A phenylalanine on a loop, set among tryptophans and arginines, marked the binding site on the target, a flavodoxin domain-containing protein from a Dehalococcoidia bacterium. The starting design was a helical minibinder of 73 residues. All structures were computed, as were the interface scores used to judge effects on binding, and nothing was measured.

Target sequence: MRTAIIYRSFLGSTRKYAEWLHESIESSDLFKPRQIHDKKLAEYDLVIICSGTYAGWISLRGYLTKKWPALQGKKVILLVVGLVPPEDAESIAAYMKIPENIRQEIQYFKVPGRWGSRNRDAVKKENLQPVLEYIQGLQS

Starting binder sequence: MTEEEEMEKFLKQFEGLSKEELEEILKSARKELKSIEEELAELDESEDVDSIRDEIRNGKILIRALERLKREA

Co-folded model of the target and the binder:
Amino acid sequence: MRTAIIYRSFLGSTRKYAEWLHESIESSDLFKPRQIHDKKLAEYDLVIICSGTYAGWISLRGYLTKKWPALQGKKVILLVVGLVPPEDAESIAAYMKIPENIRQEIQYFKVPGRWGSRNRDAVKKENLQPVLEYIQGLQS
Amino acid sequence: MTEEEEMEKFLKQFEGLSKEELEEILKSARKELKSIEEELAELDESEDVDSIRDEIRNGKILIRALERLKREA
């Protein structure tokens, strides 16, 4: 399954998770959003969008929404990186800003971010295990 | 949400960080914002730029909030 990993990282943690995914997924390529256009994107079966969240702003929400016509019909993972856990009202509100038709078709994960020494030990490769298990399940 | 409302949320989320932590974060955010601005400048005129402009707008607000916190730290 050819995989495109697309990321944007203002504070560093999101890039680290994207790099760990790239190391863990053999048939994957790593892109910043501008580095992959619609024609190239058509060559991939799985797309993983790695986005930081900052006080409820999911930085790549606009990108996901604008690219949805090119992503629709593919397997799409949204990986959000931030300090606030996924069950918190802020996280839910941020996720709910994504249009419903997109939310119904994507697979969402949220993992801990780090800013300076804040949450230093929480950013680790093992946080990606549920993501990797989901991807393995797609191949069955 | 207004720019001031977004600023207030960023100030609250990042309050309590040290001057050194804020400087580290600012270096990363400024580098990424510059990269995004370079991407915008290189886009084909036929491409939809609205999402990248929104990202730049919010990234600038984030950086201004971090700069204020650093001055006050």

The binder's first helix lay against the target's Tyr54, Ala55 and Trp115, its second ran past the target's Phe10 toward Arg8 and Arg34, and its third reached the target's Trp57. Each round edited the baseline, the best design up to that point, and was compared with it. Edits always refer to binder positions.

The first round, E55D, shortened a third-helix glutamate that formed a salt bridge with the target's Arg8. Predicted affinity decreased. The aspartate kept the bridge, packed against the target's Trp57 and hydrogen-bonded to the Gly62 backbone, but binder Ile25 lost the target's Trp115 and binder Ala29 lost its backbone bond to the target's Phe10. These distant changes may have outweighed the local additions.

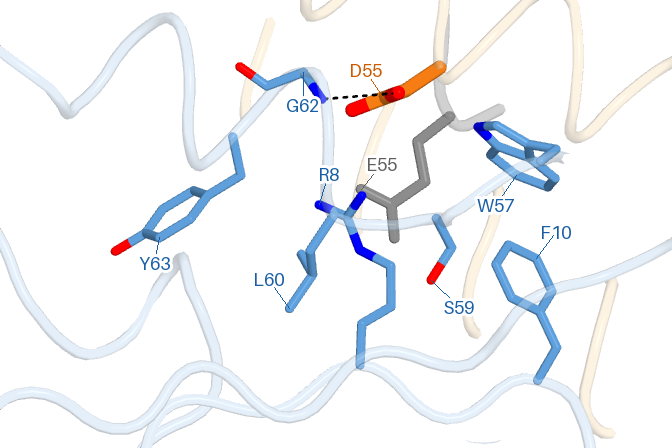
E55D near the target's Arg8, Trp57 and Gly62, with the old side chain in gray, the new one in orange and target residues in blue. Here and below, any dashes link polar atoms that lie close in one sampled model; the text counts only contacts that most of the models share.

Round 2 combined D48S + G59F + L62K. Binder Asp48 had paired with the target's Lys66, Gly59 had grazed the target's Phe10 and Trp57, and Leu62 had rested on that same Phe10. The predicted loss was large, and no reliable binding arrangement emerged. A lost ion pair, crowding at the glycine site and a charge against an aromatic ring were all plausible causes, but could not be separated.

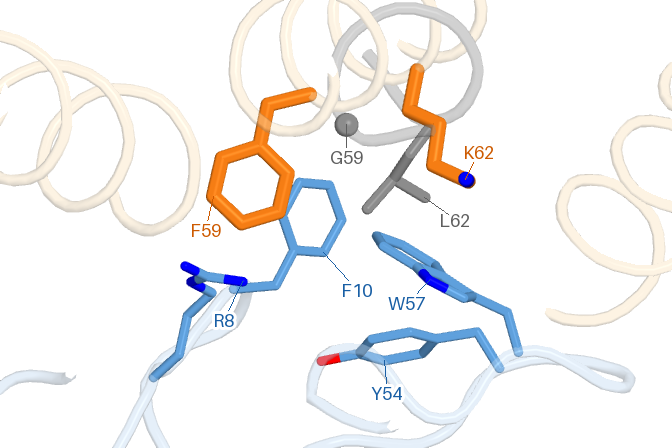
G59F and L62K with the target's Arg8, Phe10, Tyr54 and Trp57.

In round 3, E39Q neutralized a second-helix glutamate that bridged to the target's Arg8 and touched Arg34. The score was essentially unchanged. The glutamine gave up those contacts and hydrogen-bonded to the backbone of the target's Pro33, suggesting that this charge was dispensable. The baseline kept Glu39.

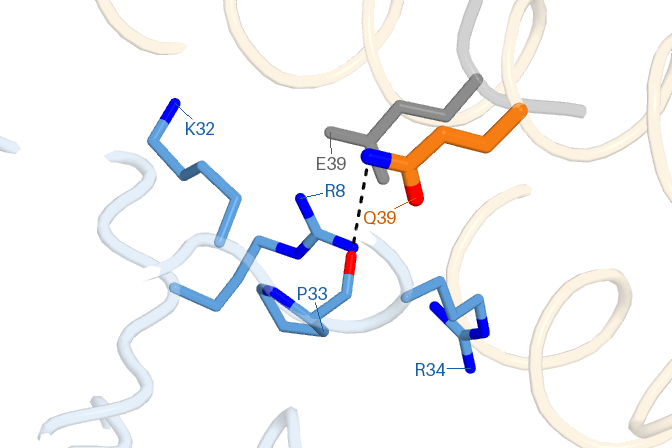
E39Q beside the target's Arg8, Pro33 and Arg34.

L17V + E42F followed in round 4, replacing a loop leucine that lay against the target's Arg118 and a glutamate paired with the target's Arg34. The modelled interaction got weaker. The valine touched the target's Trp115 instead, the phenylalanine found no stable partner, and binder Asp48 lost its bridge to the target's Lys66. The missing ion pairs may have contributed, although neither edit was tested alone.

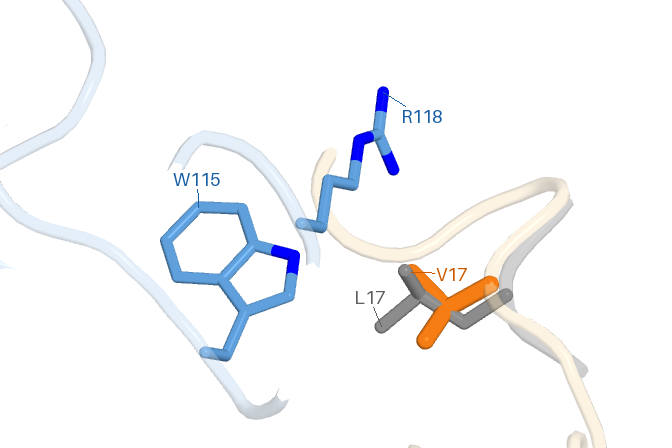
L17V with the target's Trp115 and Arg118.

Round 5 made E21D in the second helix, where the glutamate hydrogen-bonded to the target's Ser117. This edit was computed to be favorable and entered the baseline. Asp21 bonded to both the side chain and backbone of Ser117 and packed against it and the target's Gly116, while binder Glu24 gained a salt bridge to the target's Arg114. The shorter side chain probably held its carboxylate at a better distance for this loop.

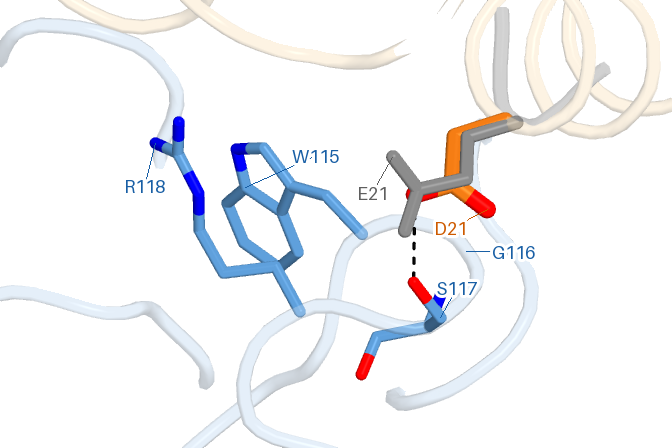
E21D at the target loop spanning Trp115, Gly116, Ser117 and Arg118.

Round 6 introduced A29D at an alanine whose backbone was hydrogen-bonded to that of the target's Phe10. The variant was inferior by the score. The aspartate touched Phe10 without that bond, and binder Phe14 and Ser28 lost contact with the target's Leu11. A larger, charged group seemed poorly suited to such a close, nonpolar approach.

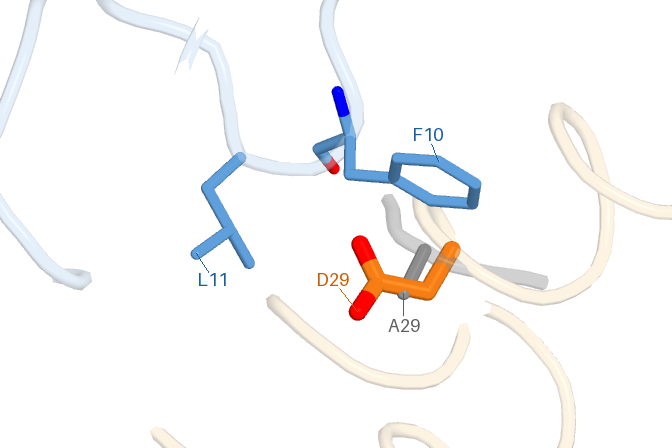
A29D against the target's Phe10 and Leu11.

L33W + E39K + E55W made up round 7. Binder Leu33 had only brushed the target's Phe10, whereas Glu39 bridged to the target's Arg8, and Glu55 to both Arg8 and Arg34. Predicted affinity decreased sharply. The complex could not be modelled with confidence, so no new contacts could be assigned. Removing acids beside these arginines while adding a positive charge and bulky rings may have spoiled both charge and shape complementarity.

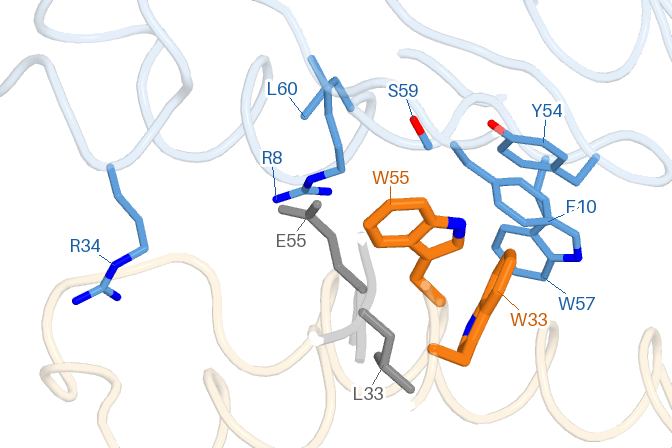
E55W and L33W among the target's Arg8, Phe10, Arg34 and Trp57.

Round 8 tested Q13E + S35D. The first-helix glutamine packed on the target's Tyr54 and Ala55 and bonded to the Ala55 backbone, and the serine scarcely reached the target's Lys32. The result was a predicted gain, and both edits were carried forward. Glu13 preserved the glutamine's contacts despite lying near the target's like-charged Glu90. Binder Asp35 bridged to the target's Arg34, as did Glu38 and Glu42, while Glu55 let go of it. This acidic cluster was a likely source of the gain, though the edits' shares remained unknown.

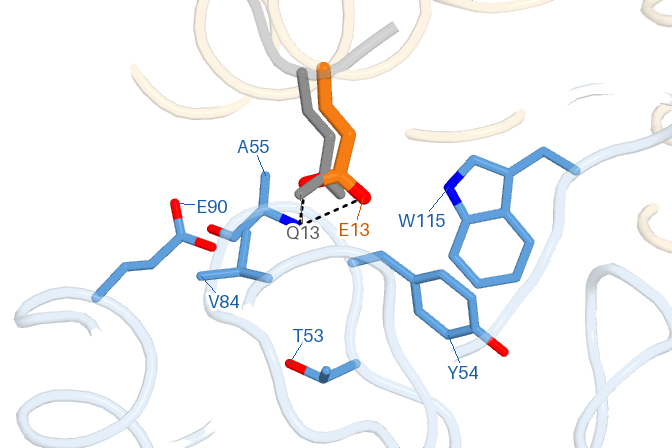
Q13E with the target's Tyr54, Ala55, Glu90 and Trp115.

In round 9, I25E placed a charge where isoleucine packed on the target's Leu11 and Trp115. Predicted affinity held level, and the baseline stood. The glutamate retained both contacts and hydrogen-bonded to the backbone of the target's Gly116, while binder Ser28 lost the target's Leu11. The new bond may have just offset the cost of partly burying a carboxylate.

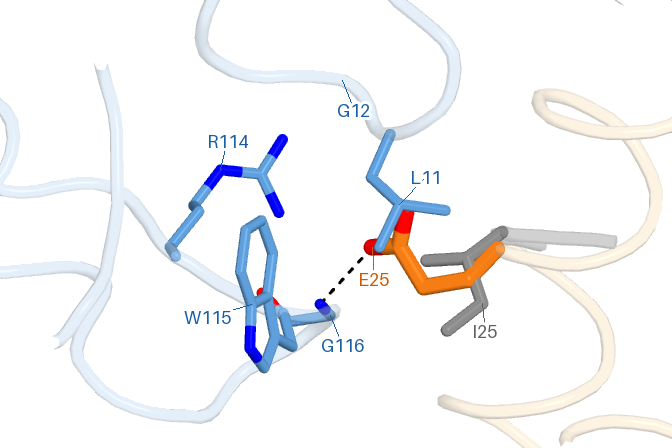
I25E beside the target's Leu11, Trp115 and Gly116.

Round 10 paired I36L + E39D. Binder Ile36 packed on the target's Arg8 and Phe10, and Glu39 bridged to Arg8 while touching the target's Pro33 and Arg34. The combination was computed to be unfavorable. Leucine kept the isoleucine's partners, but Asp39 reached only Arg34, and binder Asp35 and Glu38 lost their bridges to that arginine. Since glutamine had forfeited the Arg8 bridge without penalty, this wider disturbance, from either edit, was the likelier cause.

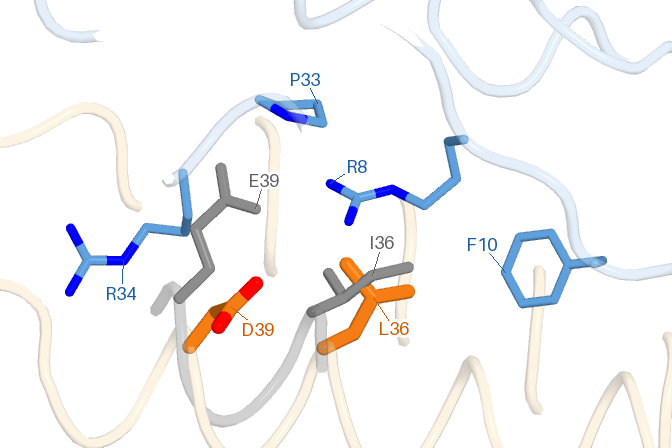
E39D and I36L with the target's Arg8, Phe10, Pro33 and Arg34.

F14Y + N58D, in round 11, altered a phenylalanine lying on the target's Leu11 and Trp115 and an asparagine lying on the target's Trp57. The modelled interaction weakened. Tyr14 kept the same partners and Asp58 added a hydrogen bond to Trp57, but binder Glu13 lost its bond to the target's Ala55 backbone and binder Ser28 left the target's Leu11. These contacts did not reveal which edit was responsible.

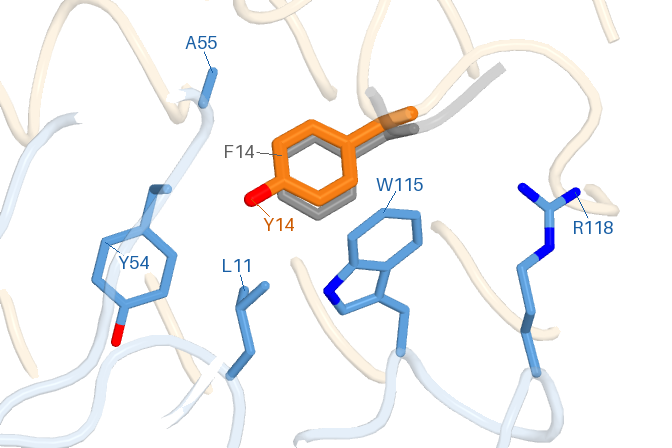
F14Y among the target's Leu11, Tyr54, Ala55 and Trp115.

Round 12 brought together K9A + S51Y + N58K. Binder Lys9 made only marginal contact with the target's Ala55, while Ser51 and Asn58 in the third helix touched the target's Gly62 and Trp57, respectively. The variant was superior by the score and became the baseline. Tyr51 spread across the target's Gly62, Tyr63 and Lys66, Ala9 remained peripheral, and Lys58 stayed on Trp57 despite the nearby positive charge of the target's Arg61. The tyrosine's broader packing was the most evident explanation, but was not isolated.

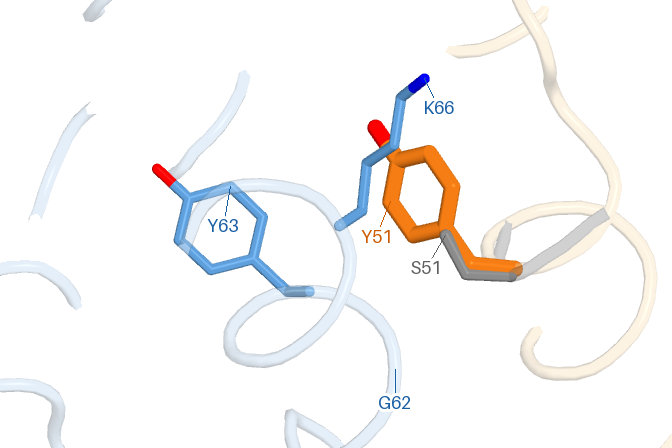
S51Y against the target's Gly62, Tyr63 and Lys66.

Round 13 returned to I25E on this baseline, where the isoleucine still lay on the target's Leu11 and Trp115. There was no appreciable predicted gain or loss, and the edit was not kept. The glutamate preserved that packing and bonded to the backbones of the target's Gly12 and Gly116, but binder Ser28 again lost Leu11. Extra hydrogen bonds apparently did no more than repay the cost of the charge.

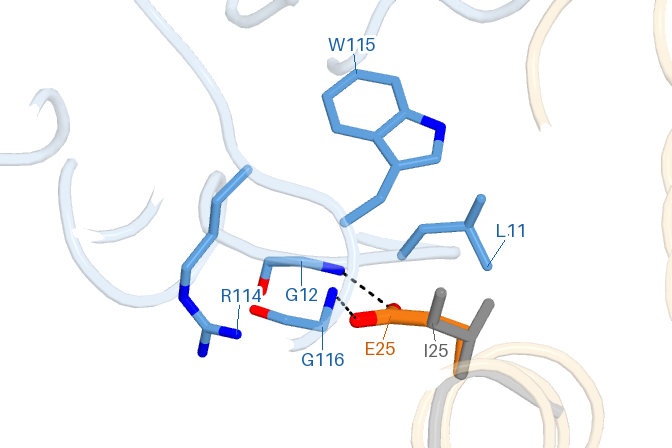
I25E with the target's Leu11, Gly12, Trp115 and Gly116.

Round 14 applied L17Y + S28V + E39K. Binder Leu17 packed on the target's Trp115 and Arg118, Ser28 bonded to the target's Phe10 backbone and touched Leu11, and Glu39 bridged to the target's Arg8. The modelled interaction became much weaker. Tyr17 kept the leucine's partners, Val28 packed on Phe10 and Leu11 without the hydrogen bond, and Lys39 touched only the target's Arg34. Loss of the serine hydroxyl and a positive charge near the arginines were both plausible causes.

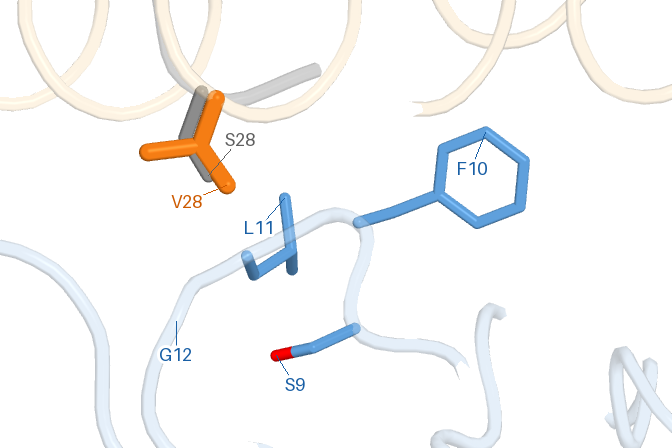
S28V along the target's Ser9, Phe10, Leu11 and Gly12.

E39Q was revisited in round 15, with the glutamate bridging to the target's Arg8 and packing on Pro33 and Arg34. The variant scored on a par with the baseline and was not adopted. Glutamine retained the packing and hydrogen-bonded to Arg8, so a neutral polar group of the same length appeared sufficient.

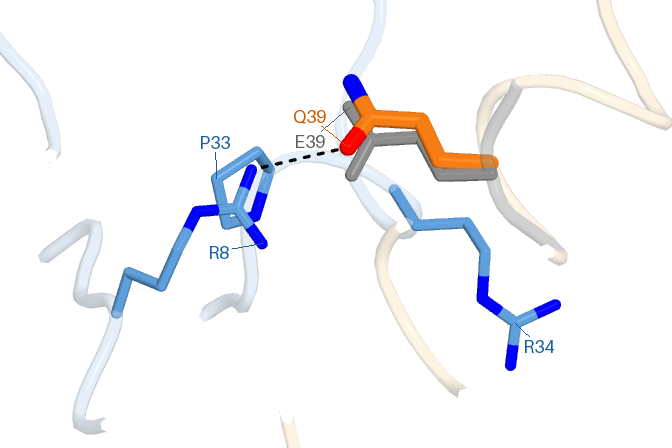
E39Q facing the target's Arg8, Pro33 and Arg34.

In round 16, E38K reversed the charge of a glutamate paired with the target's Arg34. Predicted affinity was about the same, leaving the baseline in place. The lysine packed against Arg34 despite their like charges. Binder Asp35 and Glu42 still engaged that arginine, which probably made the bridge from position 38 redundant.

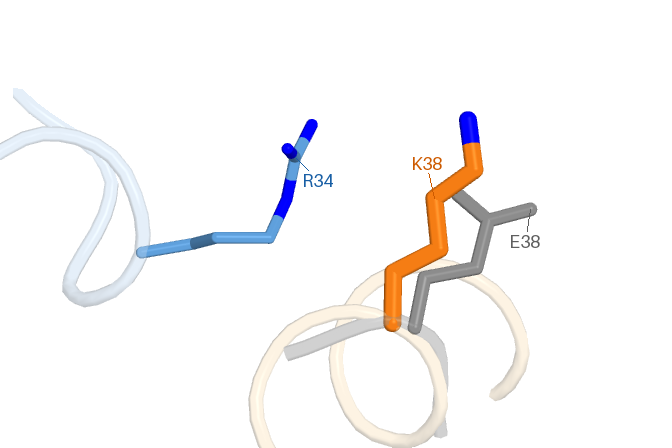
E38K next to the target's Arg34.

Round 17 examined F14Y alone, at the ring lying on the target's Leu11 and Trp115. The edit was computed to be neutral and was not retained. Tyrosine kept both contacts, although binder Phe10 lost the target's Trp57 and binder Glu13 lost the target's Tyr54 and its Ala55 bond. This tolerance cast suspicion on N58D in round 11, though the baseline had since changed.

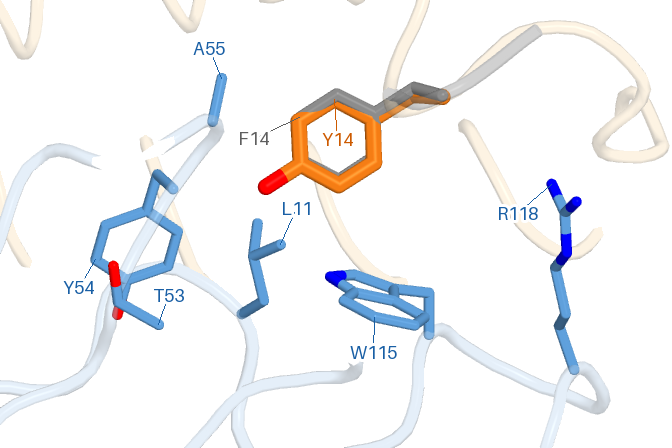
F14Y with the target's Leu11, Tyr54, Ala55 and Trp115.

Round 18 joined I25E + E55D. Binder Ile25 packed on the target's Leu11 and Trp115, and Glu55 bridged to the target's Arg8 and touched Trp57. The modelled interaction was comparable to that of the baseline, which was retained. Glu25 again bonded to the target's Gly12 and Gly116 backbones, and Asp55 kept both the bridge and the Trp57 contact. The penalty seen for E55D in round 1 therefore seemed to depend on the surrounding sequence.

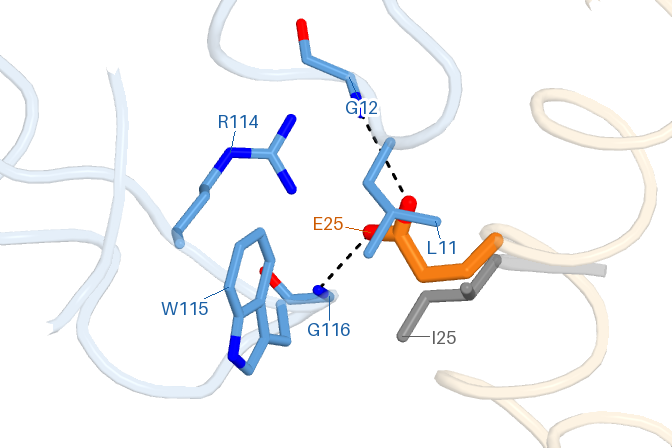
I25E near the target's Leu11, Gly12, Trp115 and Gly116.

The best design overall came from round 12 and carried K9A + Q13E + E21D + S35D + S51Y + N58K. Its interface was modelled with confidence, and its predicted affinity was far above that of the start.

Final binder sequence: MTEEEEMEAFLKEFEGLSKEDLEEILKSARKELKDIEEELAELDESEDVDYIRDEIRKGKILIRALERLKREA

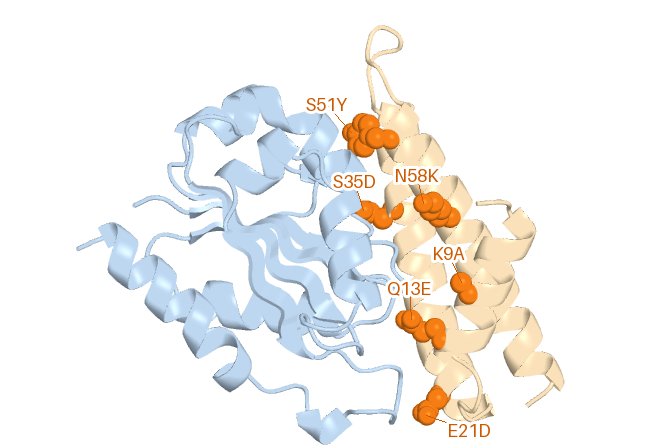
The final complex, with the target in pale blue, the binder in pale orange and side chains that differ from the start as orange spheres.

Taken together, the predictions favored close, largely nonpolar packing around the target's Phe10, Leu11 and Trp115. Binder Phe14, Leu17, Ile25, Ile36 and Leu62 supplied it, with Ser28 and a small Ala29 bonding to the target's Phe10 backbone. Binder Phe10 and Glu13 covered the target's Tyr54 and Ala55. The clearest single preference was for aspartate at binder position 21, against the target's Ser117 loop. Acids at positions 32, 35, 42 and 55 matched the target's Arg8 and Arg34, and a tyrosine at 51 covered the target's Gly62 to Lys66 patch, although the support for Asp35 and Tyr51 came only from combined edits.

The predictions tolerated, without rewarding, Tyr14, Glu25, Lys38 and Gln39 in the binder. They disfavored aspartate at position 29 and, depending on context, at 55. With less certainty, they also argued against lysine at 39 or 62, bulky rings at 33, 55 or 59, and removing the hydroxyl at 28, each of which appeared only in combinations with large predicted losses.